The target was a DUF3052 domain-containing protein from Actinomycetes, possibly a single domain of a longer chain.

Target sequence: MDDPPADADIVDRAVTADVVLSFVTAAAQVPDRIAGNADTIFPASALWILWPRKATGHVSDVDENLIRETALGLGLVDVKVAAVDDDWSGLKLVWRKENRHR

Its binding site was largely helical. One stretch presented Ala27, Ala28, Pro31, Ala35 and Ala38 alongside the acidic Asp32 and Asp39, while another supplied Asn65, Leu66, Glu69, Thr70, Leu72, Gly73 and Leu74. Trp95 on a strand and the loop residues Phe42 and Asp63 also belonged to the site. The binder was a 123-residue nanobody, numbered here sequentially along its chain.

Starting nanobody: QVQLVESGGGLAQAGGSLRLSCAASGRTSSTAIYAWFRQPPGKEREFVAAGFWGRGSTYYADSVKGRFTISRDNAKNTVYLQMNSLKPEDTAVYYCAAWARLGSNPYRFKRYWGQGTQVTVSS

In silico complex, binder last:
């Protein structure tokens, strides 16, 4: 299990050539964070969007459905949801297979 | 290369309605998302609603669900925000935004903002 790069590059920087992590704390950030990383993960890399878990008492206006609908609108798709830790939920986004051709 | 112009703001009474328009021009066929944001006095800009082009789906912030409706008229390249049951806390500058694919790299997006339109709701 790889440690997340939260201590080195946790905002919205690539972790490896295969994965980008982006932390969001407000709904207003979501369209730009997904759109701004779309070309970086083309064609086969993944973008994880991470947001505060409401189940552990965090308050935010970020909603999984906003993230999902934004991704779908741009041609991406969510392929995994996870509680990343006690404080963060995550949604893994990739380009839809039909959109990976030039 | 997309220009956005908002209109329809103004003064309303609590419980009233307003309809904002966002007229888009330029390379509108490459636009994937239209959204409305607002900036209340002394606060940061916040998300209000989004429409996802080609999917027919919409998304609303919890504070406006059931009161506001985003829609579009593709023939006029215009996006609307119908605001019903207005409250004083809806007072803000409302901004239209769009994310459009670059012609040179259709996997890369550029964001465009309108100039904003003031909505003031008196109690």
């Amino acid at each position: 299990m790889d440690d997340p790069p939260a201590d080195a590059d946790i905002v919205d920087r690539a972790v490896t050539a295969d994965v980008v992590l982006s932390f969001v704390t407000a709904a207003a950030q979501v369209p730009d964070r997904i759109a701004g990383n779309a070309d970086t993960i083309f064609p086969a890399s993944a973008l994880w969007i991470l947001w505060p878990r409401k189940a552990t008492g965090h308050v935010s206006d970020v909603d999984e459905n906003l993230i999902r609908e934004t991704a779908l609108g741009l041609g991406l798709v969510d392929v995994k949801v996870a509680a990343v830790d006690d404080d963060w939920s995550g949604l893994k986004l990739v380009w839809r297979k039909e959109n990976r051709h030039r | 290369q997309v220009q956005l112009v908002e209109s329809g703001g103004g003064l309303a009474q609590a419980g009233g309605s307003l309809r904002l328009s966002c007229a888009a021009s330029g390379r509108t066929s490459s636009t994937a998302i239209y959204a409305w944001f607002r900036q209340p006095p002394g606060k940061e800009r916040e998300f209000v609603a989004a429409g996802f082009w080609g999917r027919g789906s919409t998304y609303y912030a919890d504070s406006v669900k059931g009161r506001f409706t985003i829609s579009r008229d593709n023939a006029k390249n215009t996006v609307y925000l119908q605001m019903n049951s207005l409250k004083p806390e809806d007072t803000a500058v409302y901004y239209c935004a769009a994310w459009a694919r670059l012609g040179s790299n259709p996997y890369r997006f550029k964001r465009y903002w309108g100039q904003g339109t003031q909505v003031t709701v008196s109690s």

All structures and binding effects described here were predicted, and none came from measurements. Each variant was built on the best design so far, the incumbent, and compared with it.

Y107H, in the nanobody's CDR3, was predicted to favor binding to the target strongly. Tyr107 had paired its backbone with the target's Asp39, rested against Phe42 and Trp95, and hydrogen-bonded to the backbone of His101. Histidine preserved the pairing and packing but bonded to the backbone of Asn99 instead. Elsewhere, the binder's Trp99 gained contact with Ala35, and its Asn105 formed a hydrogen bond to Asp39. The smaller polar ring may have let the loop seat more closely. This variant became the incumbent.

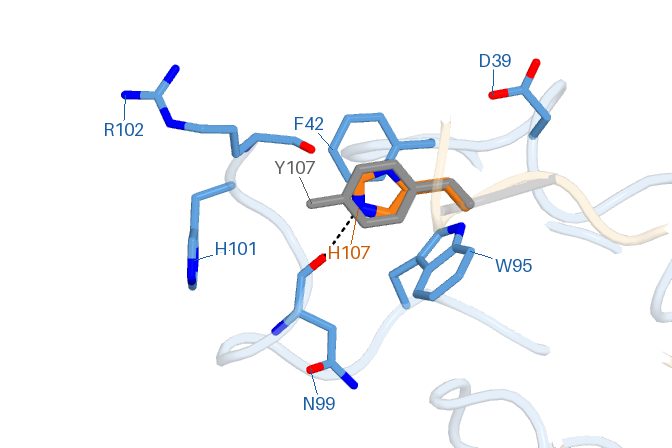
Y107H is shown near the target's Asp39, Phe42, Trp95, Asn99 and His101, with the old side chain gray, the new one orange and target residues blue. Only one of the repeated predictions is pictured each time, with dashes for its possible hydrogen bonds; the text follows the consensus of the predictions, so the two can differ.

As a result of N105R, predicted affinity toward the target declined. The CDR3 asparagine's hydrogen bond to Asp39 became a salt bridge, and the binder's His107 added a hydrogen bond to the same aspartate. These apparently favorable contacts did not explain the decline, although an exposed ion pair can fail to repay the cost of immobilizing a long side chain. Asn105 stayed.

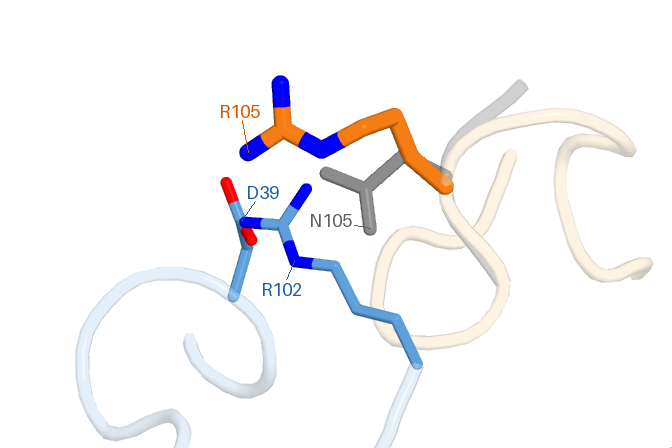
N105R is shown with the target's Asp39 and Arg102.

After A32D in CDR1, modelled affinity was reduced. Alanine and aspartate alike only grazed the target's Gly73 and Leu74, while the binder's Ile33 gained contact with Thr70. A carboxylate without a partner may have been a liability here, but the contacts offered no clear cause, and the mutation was dropped.

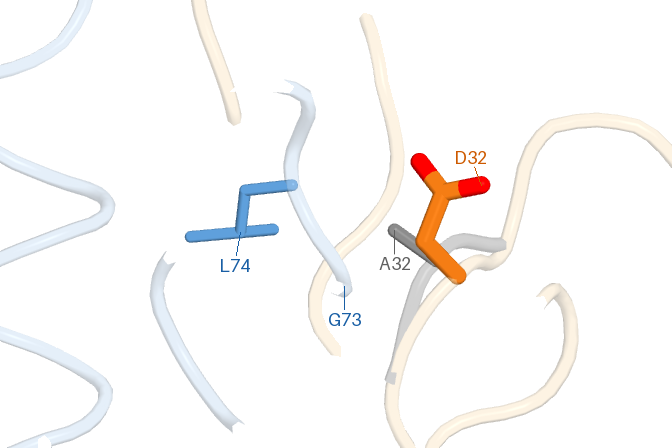
A32D is shown beside the target's Gly73 and Leu74.

The binder with Y59N and R108D was predicted to underperform the incumbent by a wide margin. Tyr59 in CDR2 had hydrogen-bonded to the target's Asp63 and lain against Asn65 and Leu66, while Arg108 in CDR3 had leaned on Asp39. The variant could not be placed reliably on the target. Losing the ring and bringing a negative charge toward Asp39 were both plausible causes.

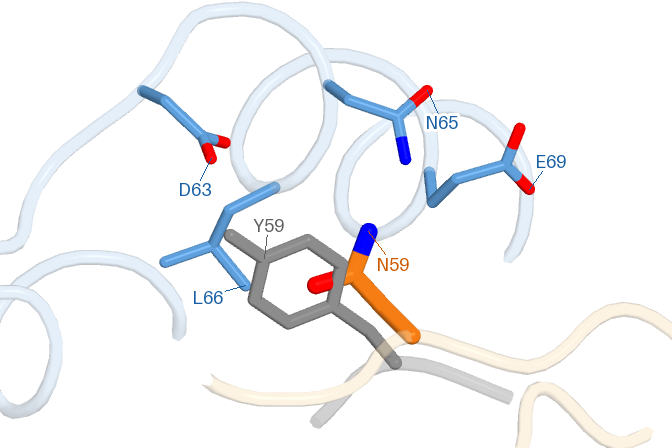
Y59N is shown with the target's Asp63, Asn65, Leu66 and Glu69.

With R55K and Y59D, predicted engagement with the target faded sharply. Arg55 in CDR2 had formed a salt bridge with Glu69 and covered Leu72 and Gly73. Lysine retained the charge but lacked the flat guanidinium group, and aspartate exchanged Tyr59's ring for a negative charge near the target's Asp63. No dependable binding mode emerged to distinguish the two effects.

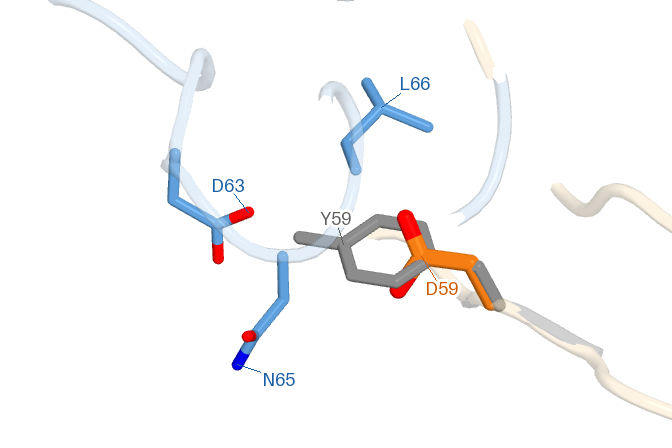
Y59D is shown near the target's Asp63, Asn65 and Leu66, with the variant laid onto the earlier design's pose.

Together, Y59F and F109N strongly disfavored binding in the prediction. Phenylalanine at 59 lacked the hydroxyl that had bonded to Asp63. Phe109 in CDR3 had occupied a hydrophobic patch formed by the target's Ala35, Ala38, Leu74 and Trp95, which a small polar amide would be expected to fill poorly. The binding geometry became uncertain, and the hydroxyl's own contribution remained unknown.

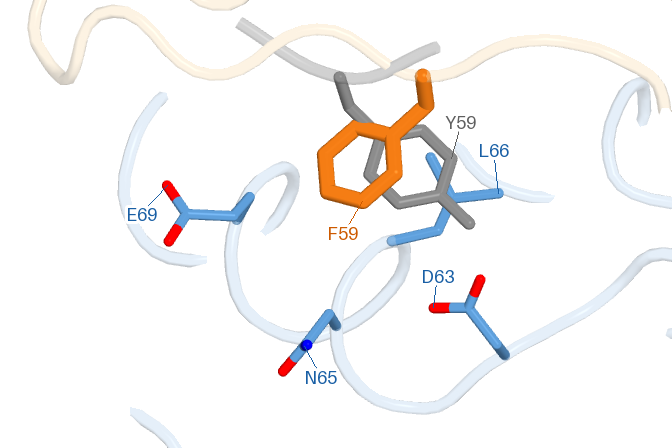
Y59F is shown with the target's Asp63, Asn65, Leu66 and Glu69.

Y59N combined with R101P cost the binder some predicted affinity. Asn59 still touched the target's Leu66 but no longer reached Asp63 or Asn65. In CDR3, Arg101 had hydrogen-bonded to the backbone of Leu74, whereas proline made no lasting contact. The binder's Trp99 also lost its packing on Asp32, though Ile33 picked up Thr70. Because Y59N retained a defined pose here, R108D had probably contributed to the larger loss in the earlier pairing.

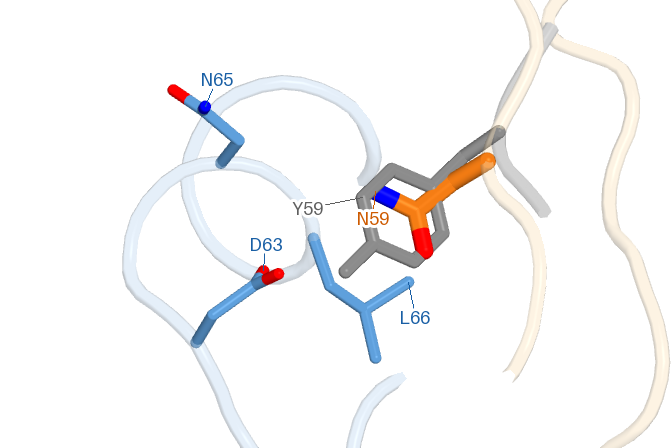
Y59N is shown beside the target's Asp63, Asn65 and Leu66.

Computed affinity after F52Y and R101E was reduced. Tyrosine at 52, in CDR2, kept the phenylalanine's packing on the target's Glu69, Thr70 and Gly73 and added a hydrogen bond to Thr70. Glutamate at 101, however, could not donate the bond to Leu74's backbone. The binder's Asn105 also released Asp39, while Pro106 came against Arg102. The CDR3 losses may have outweighed the new bond, but F52Y was not assessed alone.

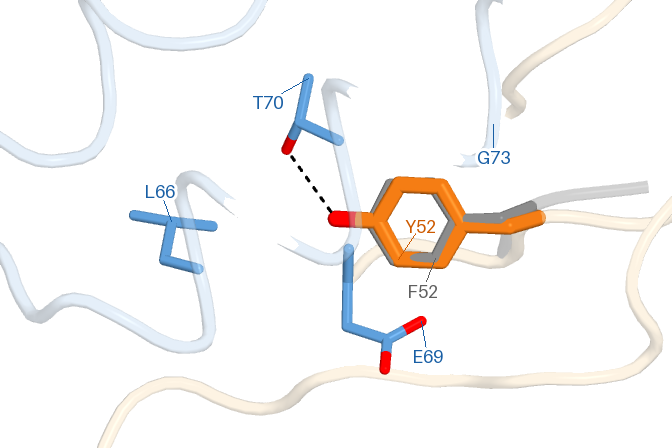
F52Y is shown against the target's Leu66, Glu69, Thr70 and Gly73.

The binder with S104N roughly matched the incumbent in predicted binding. Neither serine nor asparagine at this CDR3 position touched the target consistently, which probably explained why the exchange mattered so little. Ser104 was retained.

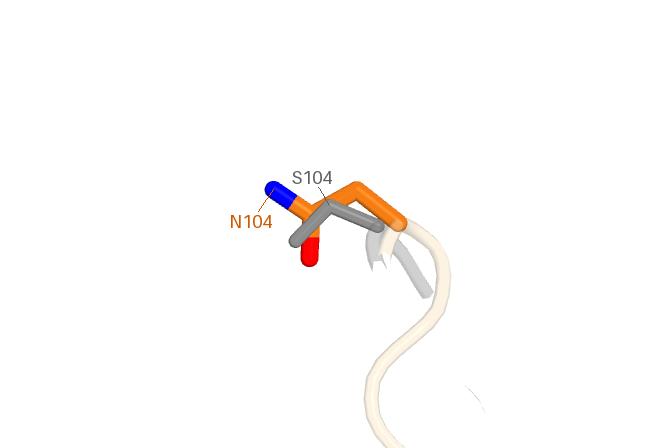
S104N is shown with no target residue close enough to be drawn.

The A32N and R101I variant's modelled engagement with the target fell steeply. Ala32 had only brushed Gly73 and Leu74, and asparagine brought extra bulk to that spot. Isoleucine had no side-chain donor to replace Arg101's bond to Leu74. Without a trustworthy pose, the loss could not be assigned to either mutation.

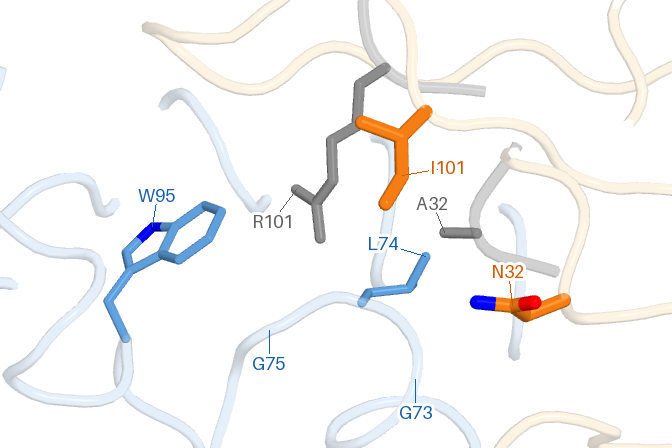
R101I and A32N are shown near the target's Gly73, Leu74, Gly75 and Trp95.

R55I and R101F, made together, were predicted to disfavor binding heavily, and the complex had no well-defined arrangement. The hydrophobic replacements could reproduce neither Arg55's salt bridge with the target's Glu69 nor Arg101's bond to the backbone of Leu74. Removing both positive charges may also have weakened attraction to this acidic site.

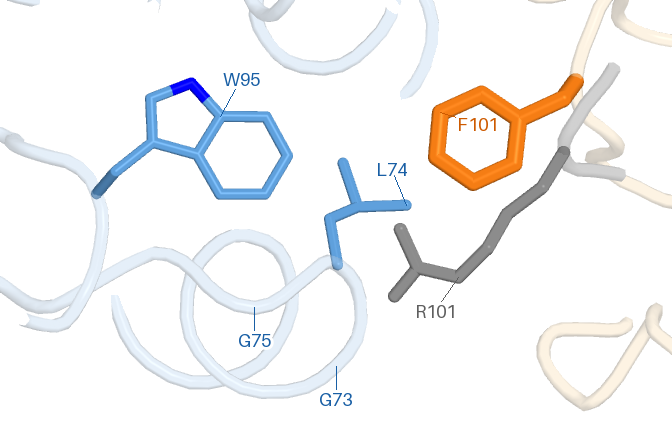
R101F is shown near the target's Gly73, Leu74, Gly75 and Trp95, with the variant laid onto the earlier design's pose.

As a result of I33P and R111G, much predicted affinity was lost. Ile33 in CDR1 had rested on the target's Leu74, and Arg111 in CDR3 had both packed against Asp32 and formed a salt bridge with it. Glycine removed that side chain entirely, while proline may have distorted the CDR1 backbone. No convincing pose remained.

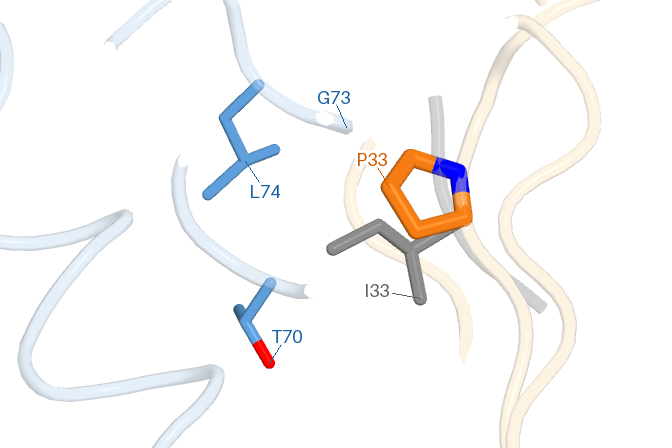
I33P is shown with the target's Thr70, Gly73 and Leu74.

After I33M and W53S, predicted affinity improved. Where isoleucine had touched the target's Leu74, the longer, more flexible methionine reached Pro31 and Thr70, linking the site's two helical stretches. Neither tryptophan nor serine at 53, in CDR2, made a persistent target contact. The new packing was an attractive explanation, but an indirect benefit from W53S could not be excluded. Both mutations passed into the new incumbent.

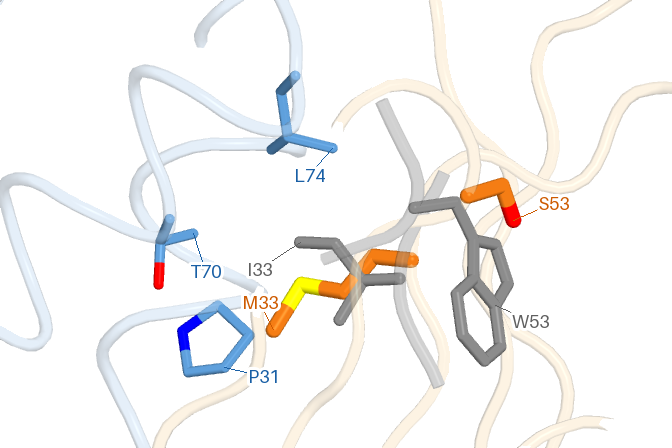
I33M and W53S are shown with the target's Pro31, Thr70 and Leu74.

The binder with H107F fell far short of the incumbent in the prediction and could not be positioned with confidence. His107 had paired its backbone with the target's Asp39, packed against Phe42, Trp95 and Arg102, and hydrogen-bonded to the backbone of Asn99. Tyrosine and histidine had each supported a defined complex and found a backbone partner, so the position appeared to need a ring capable of hydrogen bonding. His107 stayed.

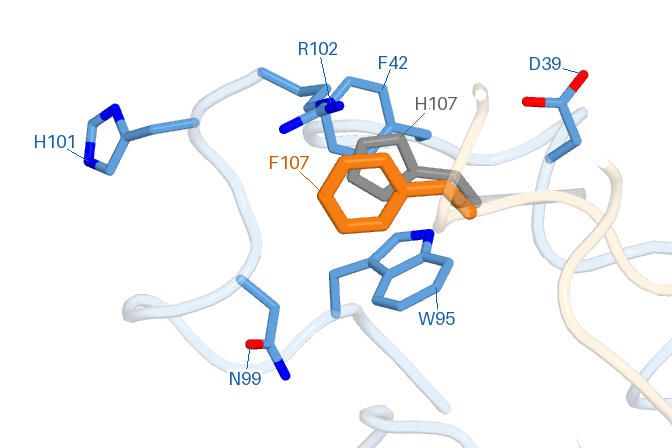
H107F is shown among the target's Asp39, Phe42, Trp95, Asn99, His101 and Arg102.

When A32D was introduced into the incumbent bearing Met33 and Ser53, predicted engagement remained about steady. Aspartate again only skimmed the target's Gly73 and Leu74, and the binder's Met33 gained contact with Leu74. The same mutation had been unfavorable earlier, suggesting that its cost depended on the neighboring residues. It was not adopted.

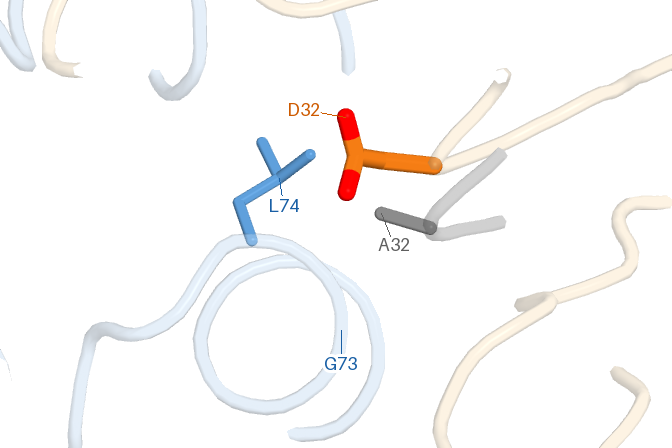
A32D is shown next to the target's Gly73 and Leu74.

A32G with G56D was predicted to disfavor binding strongly. Glycine at 32 lost alanine's faint contact with the target's Leu74, position 56 in CDR2 had no stable target contact before or after, and the binder's His107 lost its packing on Arg102. These small changes did not account for so large a decline. Adding one glycine and removing another may have altered the loops' preferred shapes, or the acidic target may have repelled the new aspartate.

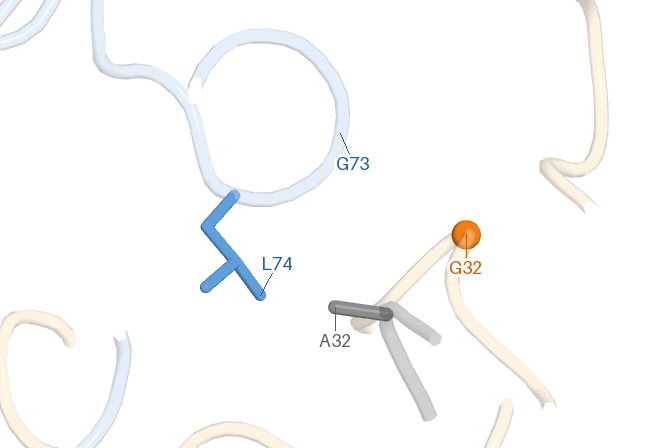
A32G is shown with the target's Gly73 and Leu74.

As a result of F52L and R111M, predicted affinity dropped sharply, leaving no credible binding mode. Leucine lacked the flat face that Phe52 had laid across the target's Glu69, Thr70 and Gly73. Methionine kept much of Arg111's length but could not form its salt bridge with Asp32. Either change might have been responsible.

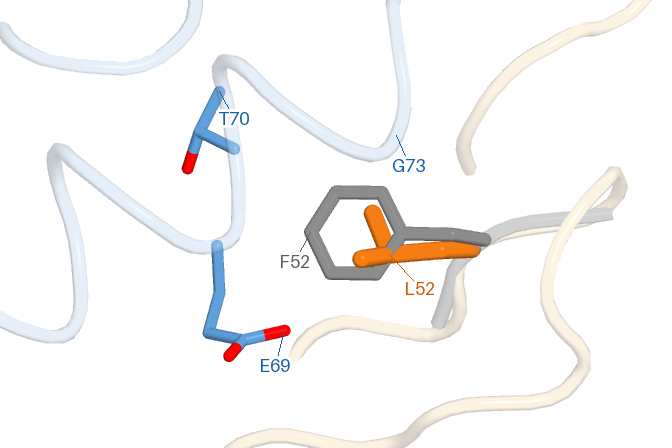
F52L is shown against the target's Glu69, Thr70 and Gly73.

The best design overall carried I33M, W53S and Y107H. It was predicted to bind far better than the starting nanobody, with a confidently modelled interface.

Final nanobody: QVQLVESGGGLAQAGGSLRLSCAASGRTSSTAMYAWFRQPPGKEREFVAAGFSGRGSTYYADSVKGRFTISRDNAKNTVYLQMNSLKPEDTAVYYCAAWARLGSNPHRFKRYWGQGTQVTVSS

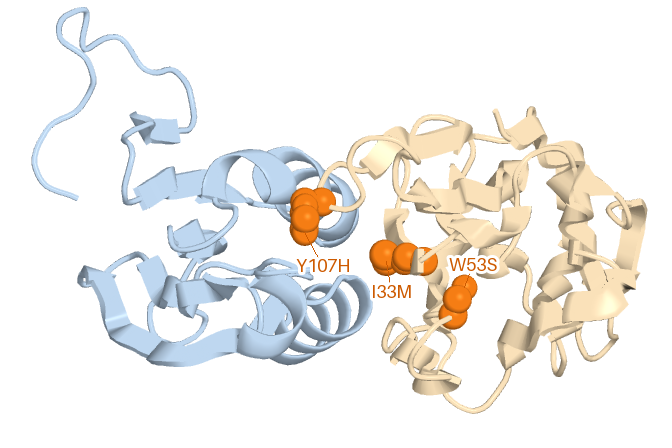
The whole final complex is shown with the target pale blue, the binder pale orange and the side chains that differ from the start as orange spheres.

For this target, the predictions favored a binder that covered the hydrophobic helical surface with rings and met the surrounding aspartates with hydrogen-bond donors or positive charge. The clearest preference was for a small polar ring, histidine, at binder position 107, against the target's Phe42 and Trp95. Neutral Asn105 suited Asp39 better than arginine did. Flexible, hydrophobic Met33 between the target's Pro31 and Thr70 was favored in company with Ser53.

The rest of the modelled interface rested on the binder's Phe52 over Thr70 and Gly73, Tyr59 at Asp63 and Leu66, and Phe109 in the patch around Leu74. Arg55 lay on Leu72, though without its earlier salt bridge, while Arg101 bonded to the backbone of Leu74, Arg108 leaned on Asp39 and Arg111 paired with Asp32. These residues were only ever changed in pairs of mutations, so their individual importance was inferred. The binder's Trp99 and framework Phe37 and Phe47 added packing but were never varied.

The predictions argued against a purely hydrophobic ring at 107, against shrinking the contacting aromatics at 52, 59 and 109, and against replacing the interface arginines. Added acidic residues never yielded an improvement, and nothing tried at position 32 surpassed alanine.